The target was a YbjN domain-containing protein from Corynebacterium diphtheriae, possibly represented here by a single domain. Its site combined an exposed strand and neighbouring loops, parts of two helices, and a loop near the C-terminus. The binder was a helical minibinder of 81 residues. All structures and binding calls below came from prediction, and none was measured.

Target sequence: MNKLTIAPTWNISTIEEILTDENLKFVRTDQCITTGFINQSITIQKMEHMVYMGSAWRATLALDEAAQLLAVCNEWNKTTLLPCVSFHEESDNLLHVTTQRSFDTSAGVSFNQLGAFTVSTIDSFVGVWNHFDSQFPHRVTWENQ

Starting binder: MELNEELAKEIFDKIMKFVEKGNSLETAIEKAVSIGEEEEMEIAFYMNQLVIELKAAGKDNLGPEELYEKMLDYVKEKLAQ

Folding the sequences together gives this model.
């Protein structure tokens, strides 16, 4: 298989191959791949014209930390090209922080393009959540305390 | 809780393989336990906490043997709490 060949379609199983080559574990359900690390969860999905990767930071914040969180998110987004971060309140009344990236596949894509996107995106997600871990060390605890 | 030293060594060996591939130590620790079991994830969590502390102190440039010894000591201490 020529990993440089651009093909008009691609299969989510290509992402499985890429993750396996990187020695990363994952779970596949239909057209969705989930994985995760110590400080995050990651979802990878095939969409009609793109590959989407999303990530959620493991820690959550209290509502009264919103001003501090906004400042940290704004500074990151201002000083870092990728990935952009945002936060929202969920039904648990906690603030959840997320990021995402996507790659346009409408003109076709090669194995190497998907590989580069997947690996670089995972690395960028590790980078942003390591930064958030450092900014909110009081929220980065093992839940057994 | 007593540390499973065989598991800690397996995790450390994976970390070092990711470092050899060019990952930073922090990235290597995250990748070493993708979708890990709870015991695996807890050990890696404390290994990562040590790295954060070492980096803050400017002491994170260690050889693998010394790093592993510090990681074992730190994890044992944290699990004993």
């Amino acid at each position: 298989m020529n990993k440089l060949t651009i093909a008009p379609t691609w299969n989510i199983s290509t992402i499985e191959e890429i993750l396996t080559d990187e020695n990363l574990k994952f779970v596949r359900t239909d057209q969705c791949i989930t994985t995760g690390f110590i400080n995050q969860s990651i979802t990878i999905q095939k969409m009609e014209h793109m590959v989407y990767m999303g990530s959620a930071w493991r820690a959550t914040l209290a509502l009264d930390e919103a001003a501090q969180l906004l400042a940290v998110c704004n500074e990151w987004n201002k000083t870092t090209l990728l990935p952009c971060v945002s936060f929202h309140e969920e039904s648990d009344n906690l603030l959840h922080v997320t990021t995402q990236r996507s790659f346009d596949t409408s003109a076709g894509v090669s194995f190497n393009q998907l590989g580069a996107f997947t690996v670089s995106t995972i690395d960028s997600f590790v980078g942003v959540w390591n930064h958030f871990d450092s900014q909110f060390p009081h929220r980065v605890t093992w839940e057994n305390q | 809780m007593e540390l499973n030293e065989e598991l800690a060594k397996e995790i450390f060996d994976k970390i070092m393989k990711f470092v050899e591939k060019g990952n930073s130590l922090e990235t290597a620790i995250e990748k070493a336990v993708s979708i890990g079991e709870e015991e695996e994830m807890e050990i890696a969590f404390y290994m990562n906490q040590l790295v954060i502390e070492l980096k803050a102190a400017g002491k994170d440039n260690l050889g693998p043997e010394e790093l592993y010894e510090k990681m074992l000591d730190y994890v044992k201490e944290k699990l004993a709490q």

Each design was made from the best one so far, called the parent, and compared with it.

The first design combined N23Y, E30F and S34Y. Binder Asn23 had only grazed target Asp123. Glu30 had packed on the target's Phe37, Ile38 and Val126 and hydrogen-bonded to Ile38 and Asn39, while Ser34 had touched Phe37 and bonded to the Lys25 backbone. With these mutations made, the binder was predicted to bind far worse. No reliable pose emerged. The aromatic rings may have crowded the interface, but none could be blamed individually.

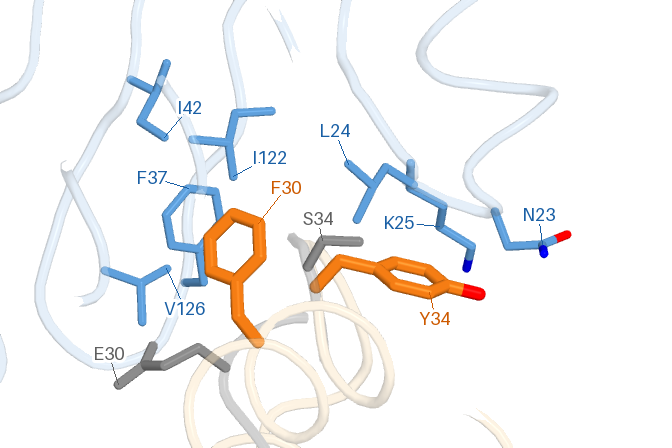
E30F and S34Y near target Leu24, Lys25, Phe37 and Val126, with old side chains gray, new ones orange and target residues blue. The close-ups each come from a single predicted structure, whose polar contacts are dashed; the discussion ignores those that don't recur across predictions.

F45Q replaced a helix 3 ring that lay against target Ile38, Val140, Thr141 and Trp142. Versus the parent, this variant was predicted to bind far more weakly. It could not be placed with confidence, suggesting that a polar amide was a poor substitute for a ring on this largely hydrophobic patch.

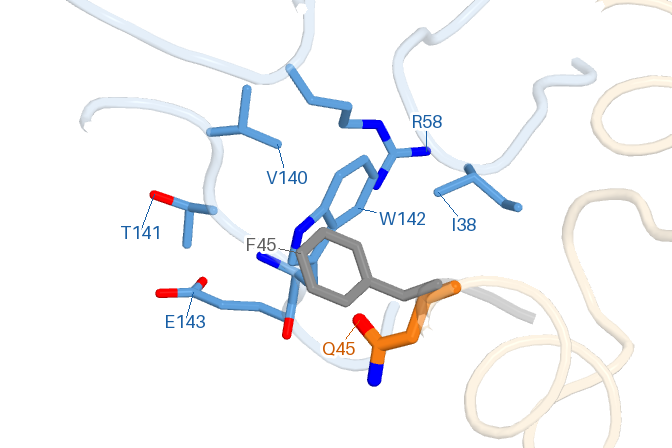
F45Q with target Ile38, Val140, Thr141 and Trp142.

V33I enlarged a helix 2 residue that rested on target Ile38. The variant showed poorer predicted binding. Isoleucine only brushed target Gly36, Phe37 and Ile38, so the extra carbon apparently disturbed the fit.

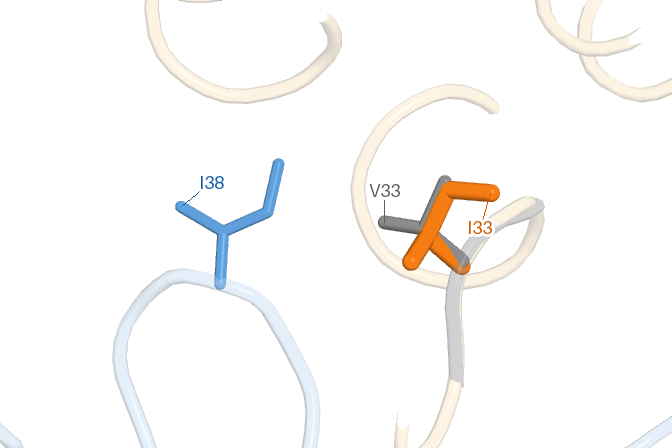
V33I beside target Ile38.

Next came E30R, V33R and E42Q. Glu30 and Val33 had both touched target Ile38, and Glu42 had leaned on target Trp142. Predicted binding went down sharply, and the complex had no dependable pose. Long, charged arginines probably suited the hydrophobic surface around Ile38 badly, though the effects were not separated.

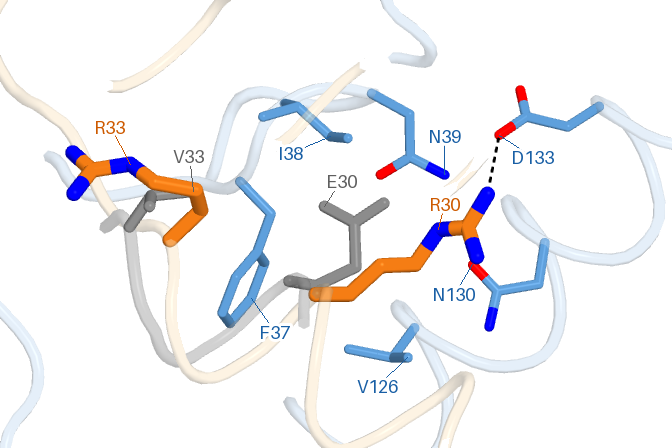
E30R and V33R near target Phe37, Ile38, Asn39 and Val126.

A44L, F45M and N48M all fell in helix 3. Ala44 had packed on target Ile38, Asn48 had skimmed it, and Phe45 had spanned the patch from Ile38 to Trp142. With this set, the binder was expected to bind far worse. The model found no convincing arrangement. Every replacement was hydrophobic, so shape presumably mattered too.

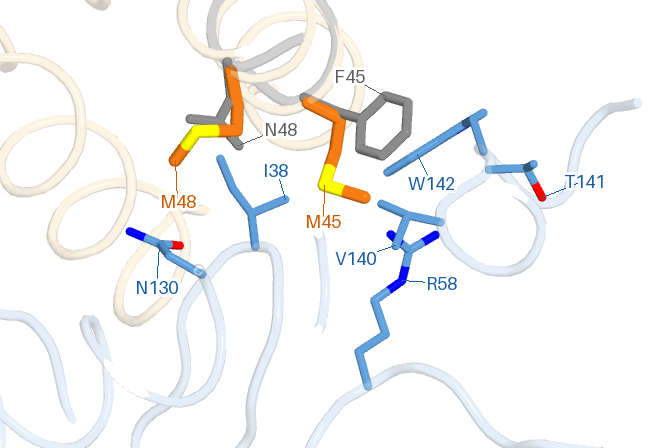
F45M and N48M, laid onto the parent's pose, with target Ile38, Asn130, Val140 and Trp142.

E42K reversed the charge of the residue against target Trp142. Variant and parent were predicted to bind about the same. Lysine kept the contact, suggesting that charge mattered little here. The starting design remained the parent.

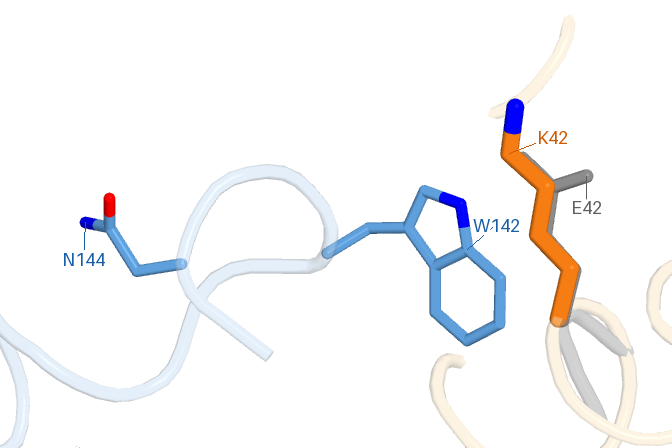
E42K beside target Trp142 and Asn144.

K17A, I35M and E42P were tried together. Lys17 had no stable target contact, and Glu42 touched target Trp142. Loop residue Ile35 had packed on the target's Lys25, Phe26 and Thr35, with a backbone-to-backbone hydrogen bond to Gly36. The variant showed better predicted binding and became the parent.

Met35 kept these contacts except Phe26, Pro42 stayed on Trp142, and Ala17 remained uninvolved. Elsewhere, binder Thr27 left target Val126 and hydrogen-bonded to Asp123, Lys31 formed a salt bridge with target Glu22, and Asn48 settled on target Ile38. Glu30 lost its bonds to target Asn39. Methionine's flexibility or proline's stiffening of the start of helix 3 might have helped, but neither was isolated.

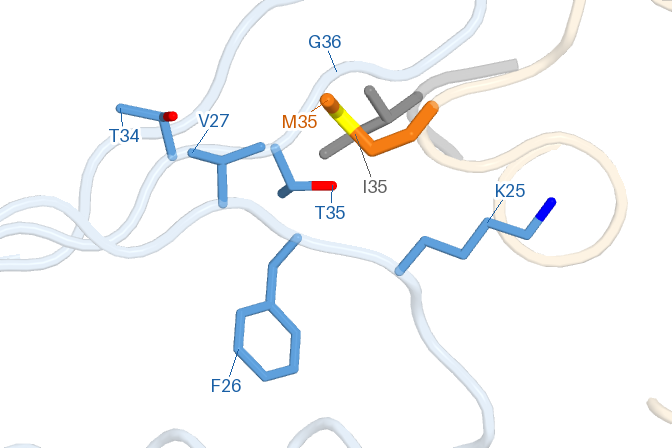
I35M with target Lys25, Phe26, Thr35 and Gly36.

M35F put a ring in place of the methionine lying on target Lys25 and Thr35. Predicted binding went down. Phe35 kept the backbone bond and spread onto target Phe26, Val27, Thr34 and Gly36, but binder Asn48 slipped off Ile38. The rigid ring may have gained local contact at the expense of the wider fit.

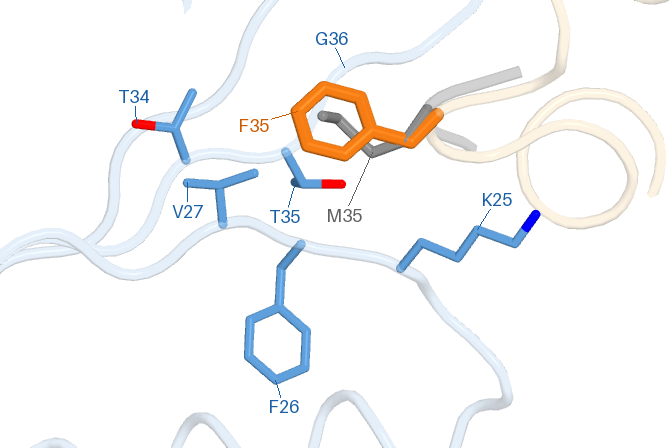
M35F with target Lys25, Phe26, Val27, Thr34, Thr35 and Gly36.

E30N shortened and neutralised a residue that packed on target Phe37, Ile38 and Val126 and bonded to the Ile38 backbone. With this mutation, the binder was predicted to bind better, and it became the new parent. Asn30 preserved those contacts, although binder Val33 and Ala44 eased off Ile38. A neutral amide was probably cheaper to bury than a carboxylate, particularly near target Asp133.

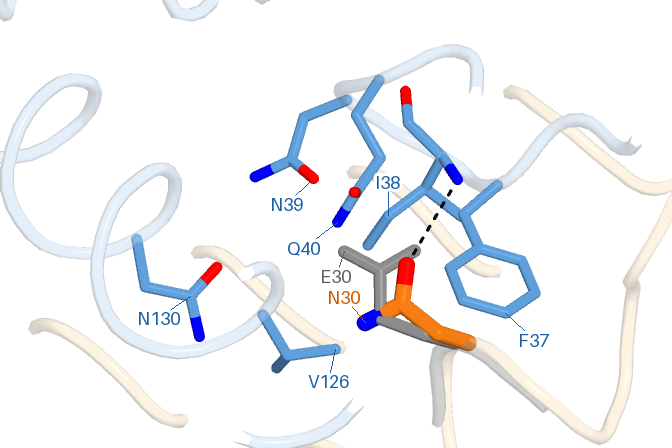
E30N with target Phe37, Ile38, Asn39 and Val126.

K21R altered a helix 1 lysine that hydrogen-bonded to target Asn23. Against the parent, predicted binding was about equal. Arginine bonded to the backbone of target Asp21 instead, apparently an even trade, and was not kept.

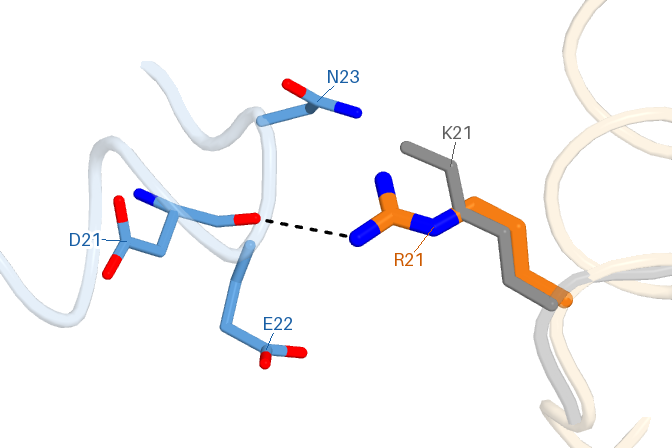
K21R near target Asp21, Glu22 and Asn23.

E26M, F45S and N48R followed. Glu26 had lightly touched target Val126 and Asn130, and Phe45 had covered the Ile38 to Trp142 patch. Asn48 had packed on target Ile38 and bonded to Asn130. The variant showed far poorer predicted binding. Met26 only grazed Asn130, and Ser45 reached only Trp142. Arg48 held Asn130 and added a salt bridge to target Asp133, but both it and binder Asn30 let go of Ile38. Losing the ring was a likely contributor, given F45Q.

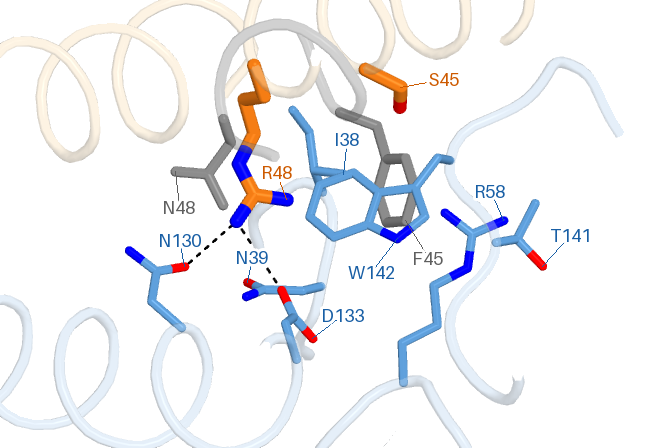
N48R and F45S with target Ile38, Asn130, Asp133 and Trp142.

M41T shortened a helix 3 side chain that touched target Phe37, Ile38 and Trp142. Binding was computed to go down. Threonine retained only Trp142 and seemed too short to bridge these hydrophobic residues, even as binder Met35 picked up target Phe26 and Val27.

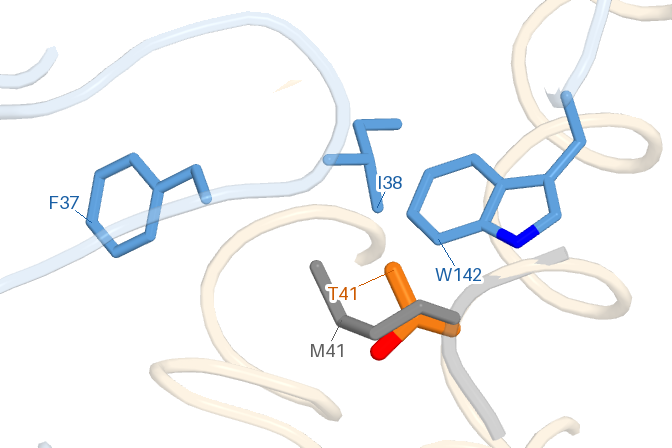
M41T with target Phe37, Ile38 and Trp142.

S34A removed the hydroxyl from a loop residue that touched target Phe37 and bonded to the Lys25 backbone. With this change, the binder was expected to bind better, and the mutation was carried forward. Ala34 packed on target Leu24 and Phe37, and binder Met35 reached Val27. A methyl apparently suited this hydrophobic niche well enough to outweigh the lost hydrogen bond.

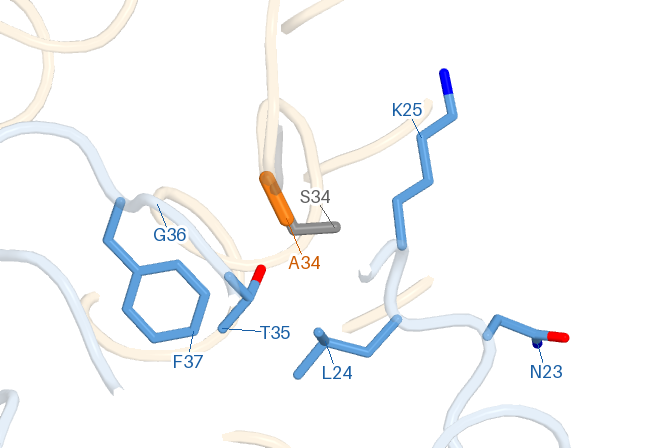
S34A with target Leu24, Lys25 and Phe37.

N48Y enlarged the asparagine that contacted target Ile38 and Asn130. Versus the parent, the variant was predicted to bind far more weakly. Tyr48 kept both partners and added hydrogen bonds to target Asn39 and Asp133. However, binder Asn30 lost its packing on Ile38, Met41 left Phe37, and Thr27 lost Asp123. The bulky ring may have levered the helices out of position.

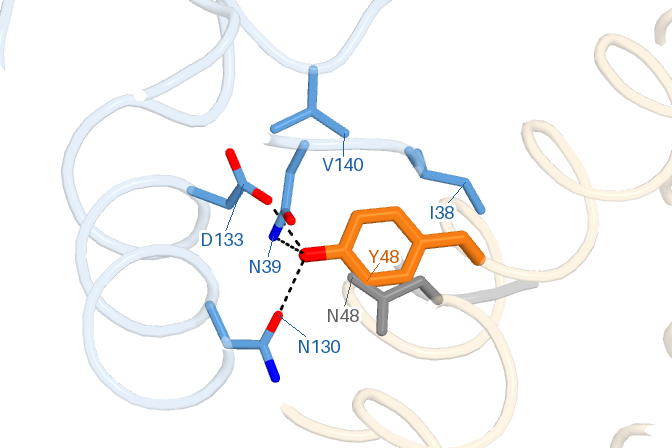
N48Y with target Ile38, Asn39, Asn130 and Asp133.

V33E put a charge where valine now only skirted target Gly36 and Ile38. The variant showed far poorer predicted binding. Glu33 packed on Ile38, but binder Asn30 lost its packing and backbone bond there, and Ala34 left target Phe37. As with isoleucine, a larger side chain seemed to intrude, and burying a charge probably added to the cost.

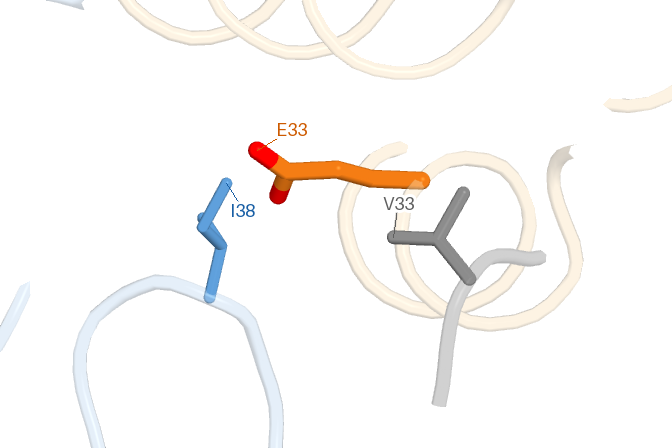
V33E beside target Ile38.

A34V added bulk to the alanine between target Leu24 and Phe37. Predicted binding went down. Valine touched target Lys25 and Phe37 but no longer Leu24. Binder Asn30 lost its bond to Ile38, and Met41 shifted from Phe37 to Ile38. The niche appeared too tight for a branched side chain.

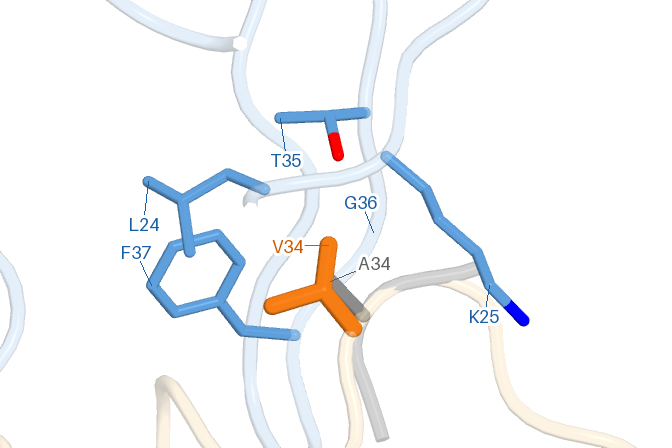
A34V with target Leu24, Lys25 and Phe37.

The best design overall carried K17A, E30N, S34A, I35M and E42P. It was predicted to bind far better than the starting binder, with a confidently modelled interface.

Final binder: MELNEELAKEIFDKIMAFVEKGNSLETAINKAVAMGEEEEMPIAFYMNQLVIELKAAGKDNLGPEELYEKMLDYVKEKLAQ

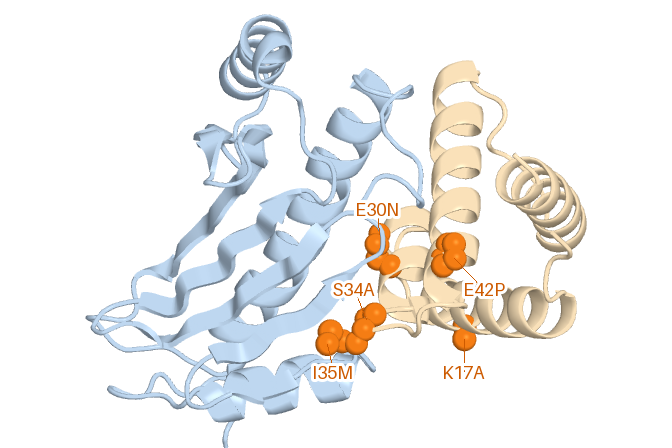
The final complex, with the target pale blue, the binder pale orange and side chains that differ from the start as orange spheres.

The predictions favored close coverage of the target's hydrophobic Phe37, Ile38 and Trp142. That meant an aromatic ring at binder position 45, a long nonpolar chain at 41, and a compact neutral amide at 30 bonding to the Ile38 backbone. Alanine suited 34 and valine suited 33. At 35, flexible methionine fared better than phenylalanine, with its backbone paired to target Gly36.

Polar contacts surrounded this core in the final model: binder Thr27 with target Asp123, Lys31 with Glu22, Asn48 with Asn130, and Gln49 with Asp133. Binder Tyr46 and Ile52, never varied, added contact with target Trp142 and with Asn130 and Ser134, respectively. Positions 21 and 42 tolerated the substitutions tried singly.

The predictions argued against polar replacements at 45, shortening 41, charge at 33, and extra bulk at 33, 34, 35 or 48. Added contacts at one position repeatedly failed to pay when the fit around target Phe37 and Ile38 loosened.